# Variants of a minibinder against a Burkholderiales thioesterase

The target is a thioesterase from Burkholderiales.

Target sequence: MSEESSVCPLKVGGVFRCVMPVRWGDMDAVGHVNNTLYFKYVEEARAQCFEAEQVYFPHGRVPLLAHASFDFLKSVVYPATVAVLMTVTRIGRSSLTFDVTIEVEGEPGVPYAKGKNVVVVADRESGQSSPWTAAELEHLARFFV

Starting binder sequence: SDPDDRLRATLNRVTDPPPGKIQWTVIVENLRTGERYEVVVEESRLDRFLRIGDDYLYRVIAGEPLEEVMEEVERQ

A model of the two together, with the target as the first chain:
């Protein structure tokens, strides 16, 4: 008897790609994008697939960032359009792990930074984690394709 | 490219912080030299602490000791 009766709609290997322009104010005094802003670019990408759905997910739950990392490889220089690529690598009971790559439009496949995020879904009031709902996983599956 | 020539920054949310606090363990590693710097910071100060500009990273890659560079970052 197969246990596939509760098939998860979100798949390992699914990719979400988010693009955003670099702003002049993103540069530091030496003329490169401040590396801490790579974390902020990913934060925006997470907001587009997680936070934009607070209207659609049951109220009272929040996706929390538990872990983020980057290996910094190349410096982004204005003007540029950044592409954030998020690839699901593990789907836990109450967590999602994905690889993150920063690329620049016009230079596909050239990583400027590579890292990992772990997101845990928790009750907003208590902070306790609990399993993803089917609706939440179905929602995320629309973004990670 | 050679991962040993790169810096890595890691942010781990502290799982058992003081009551009412949100804290992060921040780890910066020079993957070429094995130098490592670790500090716990409050959530409200995370962005300031992580303002490692290209100048600071460039200086570490060029051979400045990681601890000295990171102490300068903390002063910002």
């Amino acid at each position: 008897m197969s246990e596939e009766s509760s098939v998860c709609p979100l798949k390992v290997g699914g990719v979400f790609r988010c693009v955003m322009p670099v702003r002049w104010g993103d540069m530091d005094a030496v003329g490169h994008v401040n590396n801490t802003l790579y974390f902020k670019y990913v934060e925006e990408a997470r907001a587009q697939c997680f936070e934009a759905e607070q209207v659609y997910f049951p109220h009272g739950r929040v996706p929390l960032l538990a872990h983020a990392s980057f290996d910094f490889l190349k410096s982004v220089v204005y003007p540029a359009t950044v592409a954030v690529l998020m690839t699901v690598t593990r789907i836990g009971r109450s967590s999602l792990t994905f690889d993150v790559t920063i690329e620049v439009e016009g230079e596909p496949g050239v990583p400027y930074a590579k890292g990992k995020n772990v997101v845990v879904v928790a009750d907003r009031e208590s902070g306790q984690s609990s399993p993803w709902t089917a609706a939440e996983l179905e929602h995320l599956a629309r973004f990670f394709v | 490219s050679d991962p040993d020539d790169r810096l890595r920054a890691t942010l781990n949310r502290v799982t058992d912080p003081p009551p009412g606090k949100i804290q992060w363990t921040v780890i910066v590693e020079n993957l070429r030299t094995g130098e490592r710097y670790e500090v716990v910071v409050e959530e409200s100060r995370l962005d300031r602490f992580l303002r490692i500009g290209d100048d600071y990273l460039y200086r570490v890659i060029a051979g400045e000791p990681l601890e000295e560079v990171m102490e300068e970052v903390e002063r910002q």

Every structure and binding outcome described here is a computational prediction, not a measurement.

## The binder's first strand

Step 1 combines p.Ala9Lys and p.Leu31Pro. Relative to the starting design, the pair makes the predicted interaction far weaker. Binder Ala9 lies against target Phe39 and Phe72 and shares a backbone hydrogen bond with target Phe70, while Leu31, in a binder loop, grazes target Asp71. The variant cannot be placed reliably on the target. A charge among aromatic rings is plausibly costly, though proline could also disturb the fold.

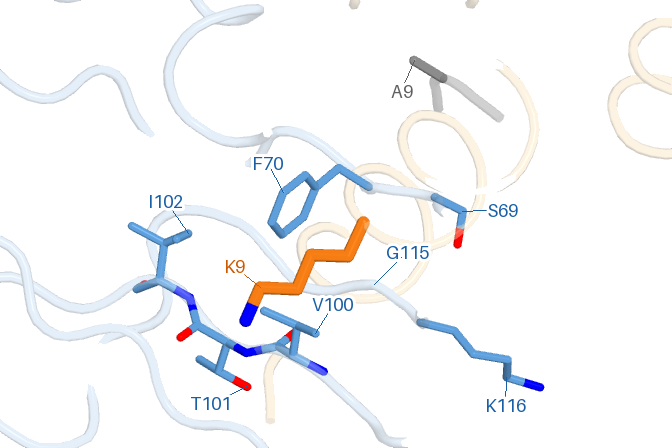
The p.Ala9Lys edit is laid onto the earlier pose, with the old side chain gray, the new one orange, and target residues including Ser69 and Phe70 blue. The close-ups each come from a single predicted structure, whose polar contacts are dashed; the text counts only contacts that most of the models share.

Step 2 makes p.Asn12Ser and p.Arg13Asp, whose main effect is to weaken the modelled interaction greatly. Binder Asn12 hydrogen-bonds to target His67, and binder Arg13 rests against target Ala66, pairing with its backbone. No dependable binding arrangement emerges after the edits. The charge reversal may be responsible, but it is not tested alone.

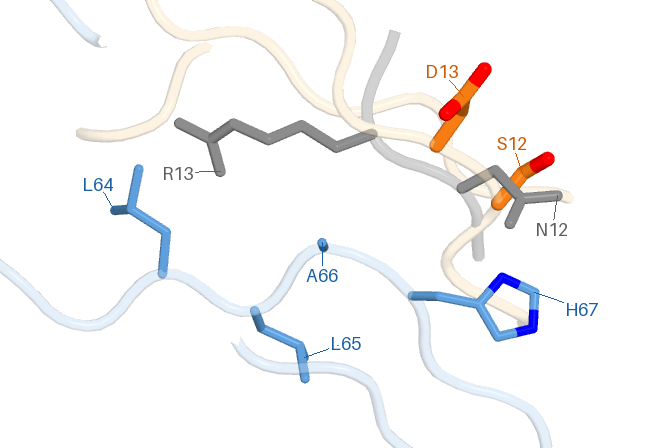
The p.Asn12Ser and p.Arg13Asp edits appear with target Leu64, Leu65, Ala66 and His67.

In step 3, the p.Thr10Phe and p.Asn12Asp variant is compared with the current lead, still the starting design. Its predicted binding is far worse. Binder Thr10 originally touches target Ser69, near the bond from binder Asn12 to target His67. The variant's placement is uncertain, so a poor fit of the added bulk or negative charge is only an inference.

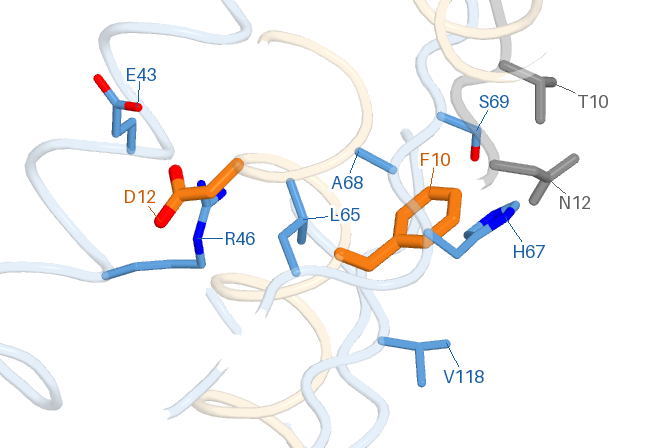
The p.Thr10Phe and p.Asn12Asp edits are laid onto the earlier pose near target His67, Ala68 and Ser69.

## The N-terminal loop and its neighbours

Carrying p.Asp5Gln and p.Arg6Gly, the step 4 binder is predicted to bind better than the current lead. Binder Asp5 has no stable partner, whereas Gln5 hydrogen-bonds to target Asn35 and Ser75 and meets target Phe72 through packing and backbone pairing. Binder Gly6 gives up arginine's contact with target Leu73, which binder Asp4 takes over. Glycine's flexibility may let the loop settle, although the two contributions are not separated. Both edits are carried forward.

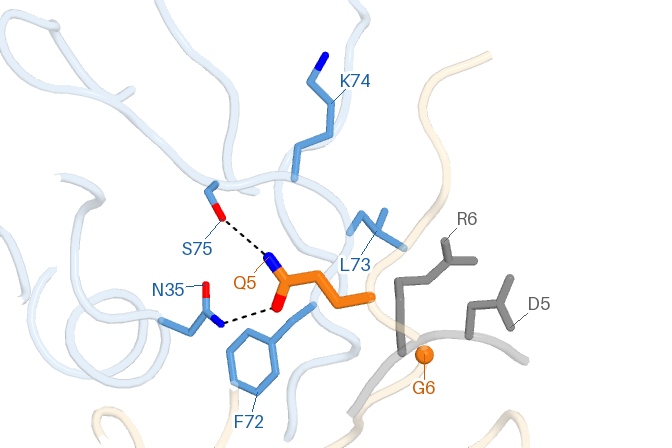
The p.Asp5Gln and p.Arg6Gly edits appear with the old binder laid onto the new pose, beside target Asn35, Phe72, Leu73 and Ser75.

In step 5, p.Asp4Ala with p.Leu7Trp yields a binder expected to grip about as firmly as the current lead. Binder Ala4 loses the contact with target Leu73, and binder Gln5 shifts toward that residue from target Phe72. Binder Trp7 keeps leucine's backbone bond to target Phe72, which needs no particular side chain. Neither edit is kept.

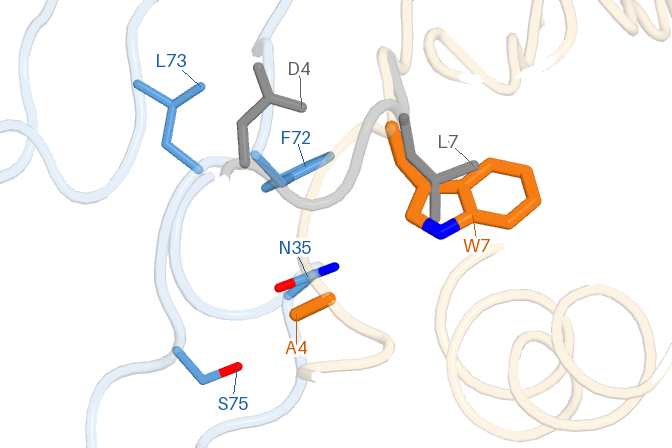
The p.Asp4Ala and p.Leu7Trp edits are shown with target Asn35, Phe72, Leu73 and Ser75.

Step 6 introduces p.Pro3Asp and p.Gly53Val, which according to the model likely enhance binding. Binder Pro3 only brushes target Leu73, while Asp3 lies against target Lys74, an opposite charge. In the binder's helix, position 53 has no lasting target contact before or after, but Asp47 gains packing against target Lys40. Valine could act indirectly by stiffening the helix, so the credit is unresolved. Both edits join the current lead.

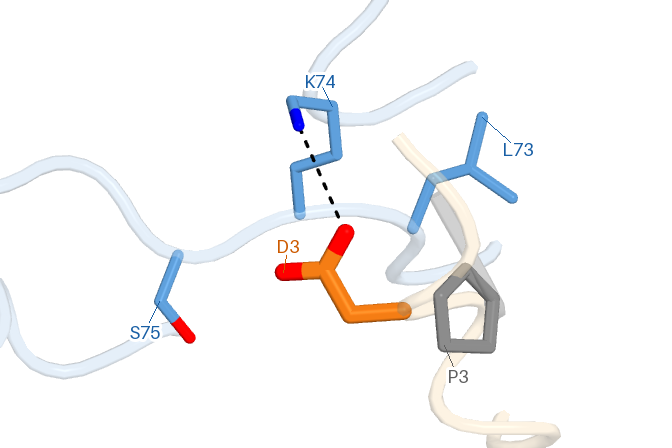
The p.Pro3Asp edit is shown with target Leu73, Lys74 and Ser75.

## The strand centre and the helix

Step 7 pairs p.Ala9Met with p.Asn12Ser. Relative to the current lead, they make the predicted interaction neither stronger nor weaker. Binder Met9 keeps alanine's contacts and also reaches target Thr36, while binder Ser12 preserves the hydrogen bond to target His67. This tolerance of serine suggests that p.Arg13Asp is the more damaging edit in step 2. The current lead stands.

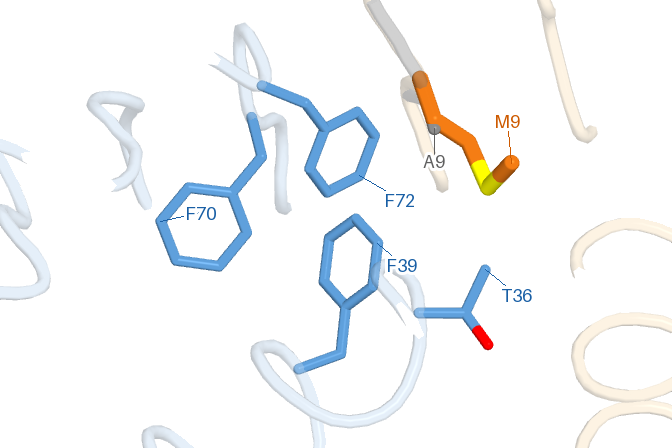
The p.Ala9Met edit appears among target Thr36, Phe39, Phe70 and Phe72.

Step 8 combines p.Ala9Met with p.Asp54His, and the key result is a stronger modelled interaction. Binder Met9 again reaches target Thr36. On the binder's helix, Asp54 sits near the like charge of target Asp28, whereas His54 hydrogen-bonds to that residue and lies against it, as binder Tyr58 now does too. Relief of repulsion at position 54 is a plausible explanation, although binder Asp55 now approaches the same charge. Both edits are carried forward.

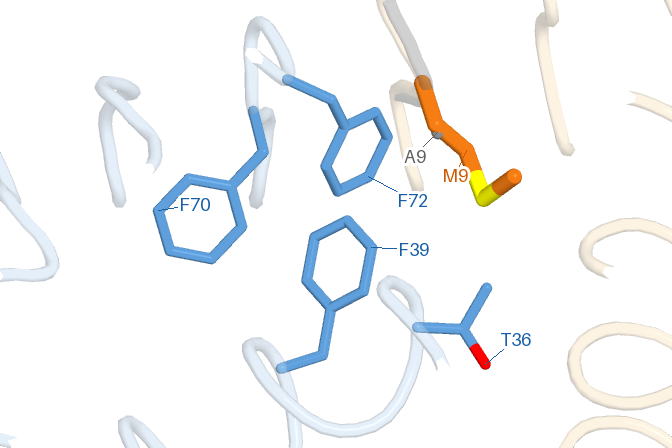
The p.Ala9Met edit is drawn with target Thr36, Phe39, Phe70 and Phe72.

## Loop and helix contacts

In step 9, the p.Gln5Leu and p.Arg13Lys variant is assessed against the current lead. Its computed binding is about equivalent. Binder Leu5 loses the hydrogen bonds to target Asn35 and Ser75 but pairs with the backbone of target Phe72 and Leu73. Binder Lys13 retains both the positive charge and the contacts with target Ala66. Neither edit is adopted.

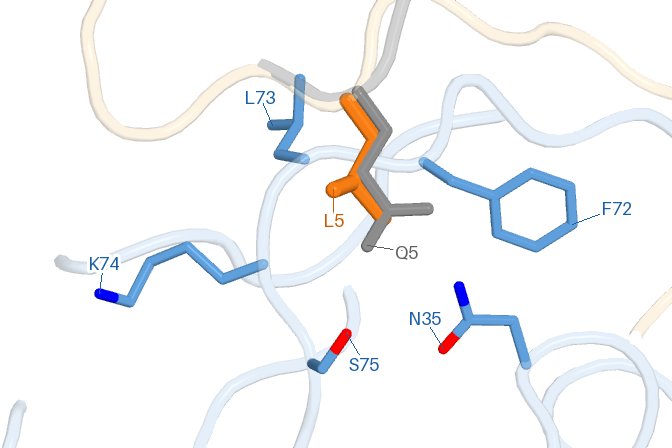
The p.Gln5Leu edit appears with target Asn35 and Phe72 through Ser75.

Carrying p.Gly6Leu and p.Leu50Val, the step 10 binder is predicted to bind far worse than the current lead. Contacts at the edited sites do not explain this: binder residue 6 still skims target Phe72, and helix residue 50 still meets target Thr36. However, binder Asp3 loses its salt bridge to target Lys74, and binder Asp4 its backbone bond to target Leu73. Leucine may restrict the loop, or the shorter, branched valine may suit the helix poorly.

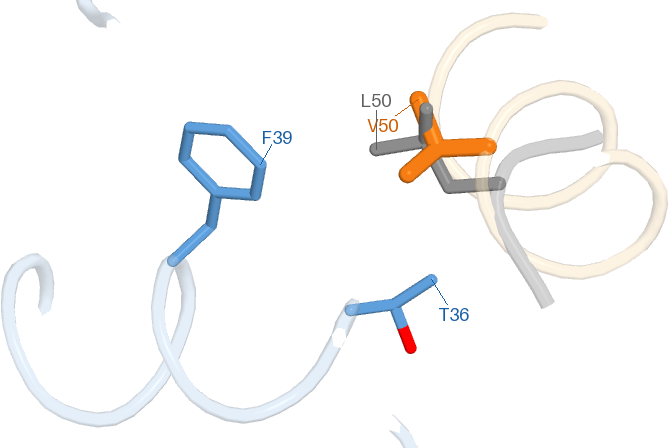
The p.Leu50Val edit is shown beside target Thr36 and Phe39.

In step 11, p.His54Gly with p.Tyr56Asn yields a binder expected to hold the target about as firmly as the current lead. Binder Gly54 and Tyr58 no longer engage target Asp28, while binder Asp55 gains a hydrogen bond to target Asn34. Binder position 56 has no consistent contact in either form. Histidine's bonds thus seem dispensable, and the absence of an acid at position 54 may matter more. The current lead is unchanged.

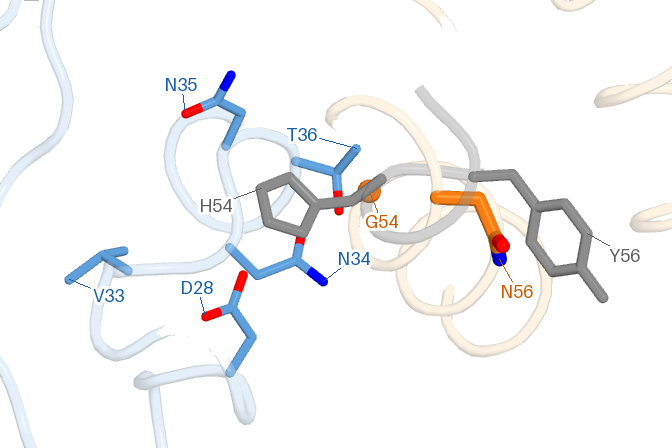
The p.His54Gly and p.Tyr56Asn edits appear with target Asp28 and Val33 through Thr36.

## The two strands and the adjoining loop

Step 12 makes p.Thr10Asn and p.Trp24Gly, which according to the model likely diminish binding greatly. Binder residue 10 shifts from target Ser69 to His67. On the binder's second strand, Trp24 covers target Leu65, a contact glycine cannot supply. Losing that hydrophobic surface could be costly, and both new residues also favor strands less than those they replace.

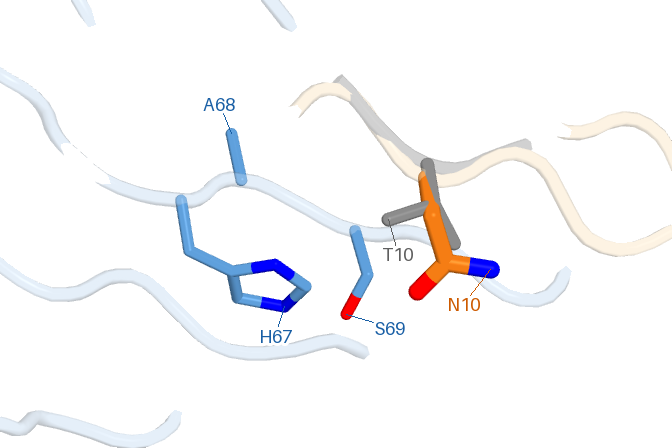
The p.Thr10Asn edit is shown with target His67, Ala68 and Ser69.

Step 13 introduces p.Asp4Leu and p.Arg8His. Relative to the current lead, they leave the predicted interaction about as strong. Binder His8 replaces arginine's salt bridge to target Asp71 with a hydrogen bond and adds contact with target Phe70, which may compensate. Binder Leu4 moves from target Leu73 to Asn35 and Phe72, and neighbouring loop bonds rearrange. Neither edit is retained.

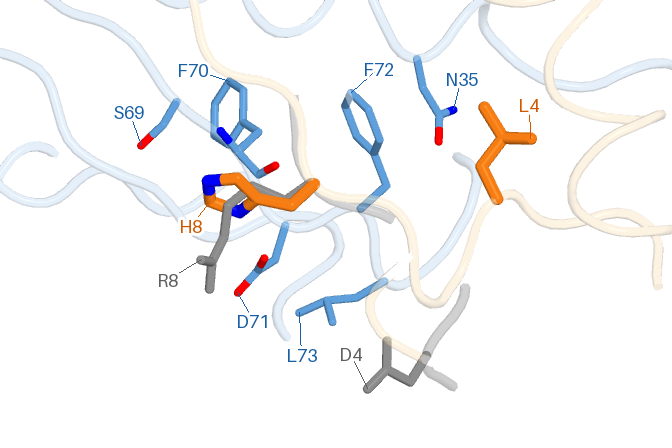
The p.Asp4Leu and p.Arg8His edits appear with target Asn35 and Ser69 through Leu73.

Step 14 combines p.Leu11Gln and p.Trp24Leu, and the central finding is a weaker modelled interaction. Binder Gln11 keeps the backbone bond to target Ala68 but sets a polar side chain against target Phe39. Binder Leu24, like glycine earlier, fails to maintain contact with target Leu65. This suggests that position 24 needs a large side chain, though neither replacement is tested alone.

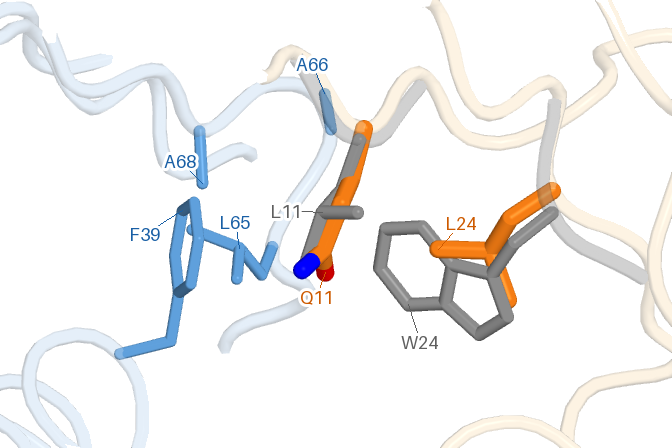
The p.Leu11Gln and p.Trp24Leu edits are shown with target Phe39, Leu65, Ala66 and Ala68.

In step 15, the p.Asp4Arg and p.Gln5Asp variant is set against the current lead. Its predicted binding is comparable. Binder Arg4 leaves target Leu73 and hydrogen-bonds to target Asn35, binder Asp5 makes only glancing contacts, and binder Asp3 releases target Lys74. These losses cost little, so individual loop bonds may not explain the gains in steps 4 and 6. The current lead stands.

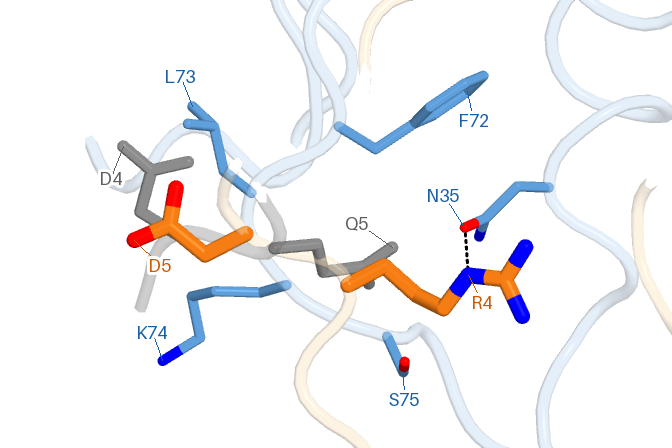
The p.Asp4Arg and p.Gln5Asp edits appear with target Asn35 and Phe72 through Ser75.

Carrying p.Leu7Ile and p.Met9Ala, the step 16 binder is predicted to bind like the current lead. Binder Ile7 keeps the backbone bond to target Phe72 and adds packing there. Binder Ala9 no longer reaches target Thr36 but still meets target Phe39 and Phe72. As in step 7, methionine's extra reach appears to matter little. Neither edit is kept.

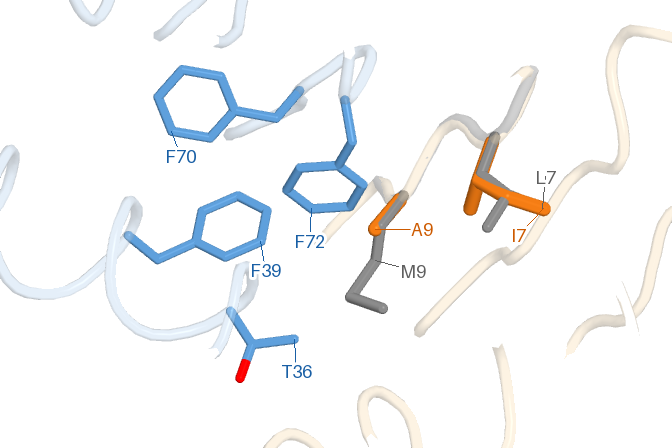
The p.Leu7Ile and p.Met9Ala edits are drawn with target Thr36, Phe39, Phe70 and Phe72.

In step 17, p.Arg8Phe with p.Met9Gln yields a binder expected to grip less firmly than the current lead. Binder Phe8 spreads over target Ser69, Phe70 and Asp71 but cannot form the salt bridge. Binder Gln9 loses contact with target Thr36 and brings an amide beside target Phe39 and Phe72. Either mismatch in polarity could account for the decline.

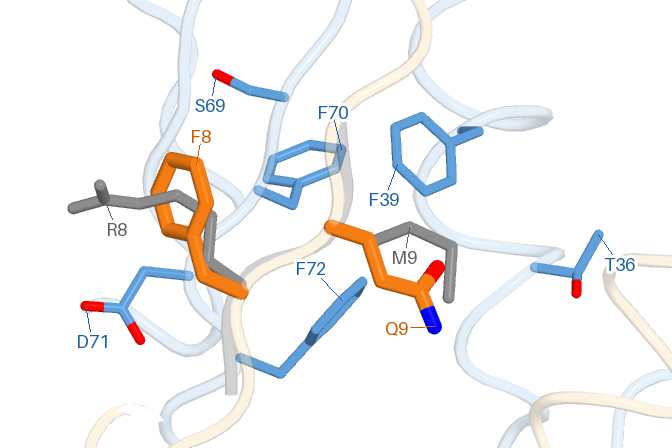
The p.Arg8Phe and p.Met9Gln edits appear with target Thr36, Phe39 and Ser69 through Phe72.

## The whole interface

The best design overall comes from step 8 and carries p.Pro3Asp, p.Asp5Gln, p.Arg6Gly, p.Ala9Met, p.Gly53Val and p.Asp54His. It is predicted to bind far better than the starting design, and its interface is modelled with confidence.

Final binder sequence: SDDDQGLRMTLNRVTDPPPGKIQWTVIVENLRTGERYEVVVEESRLDRFLRIVHDYLYRVIAGEPLEEVMEEVERQ

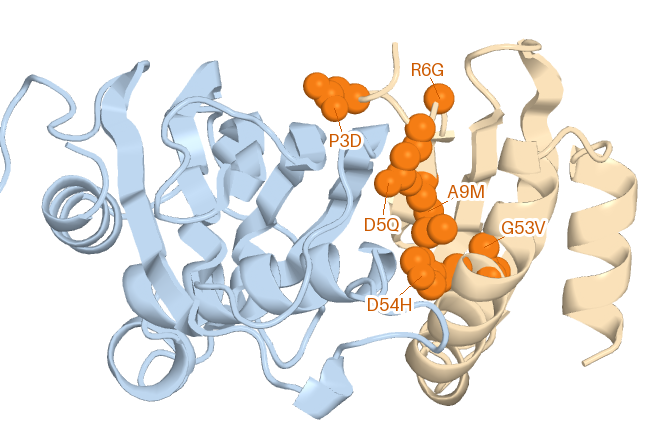
The final complex shows the target in pale blue and the binder in pale orange, with side chains that differ from the start as orange spheres.

The predictions favor a binder strand whose residues 7, 9, 11 and 13 pair with the backbone of target Phe72, Phe70, Ala68 and Ala66. Side-chain preferences are inferences, since all edits come in pairs. Binder positions 9 and 11 suit nonpolar residues against target Phe39: alanine or methionine at 9, and leucine at 11. Binder position 8 suits arginine or histidine opposite target Asp71, and position 12 a neutral hydrogen-bonding residue opposite target His67. The better-ranked binders also keep threonine at 10, a positive charge at 13, and tryptophan at 24 over target Leu65.

Beyond the strands, the predictions favor binder Gly6 in the loop, binder Leu50 against target Thr36, and a non-acidic residue at binder position 54 near target Asp28. Binder positions 4, 5 and 7 accept varied side chains. The binder features to avoid, on these predictions, are charged or polar residues at 9 and 11, acids at 12, 13 and 54, added bulk at 6 and 10, and smaller side chains at 24 and 50.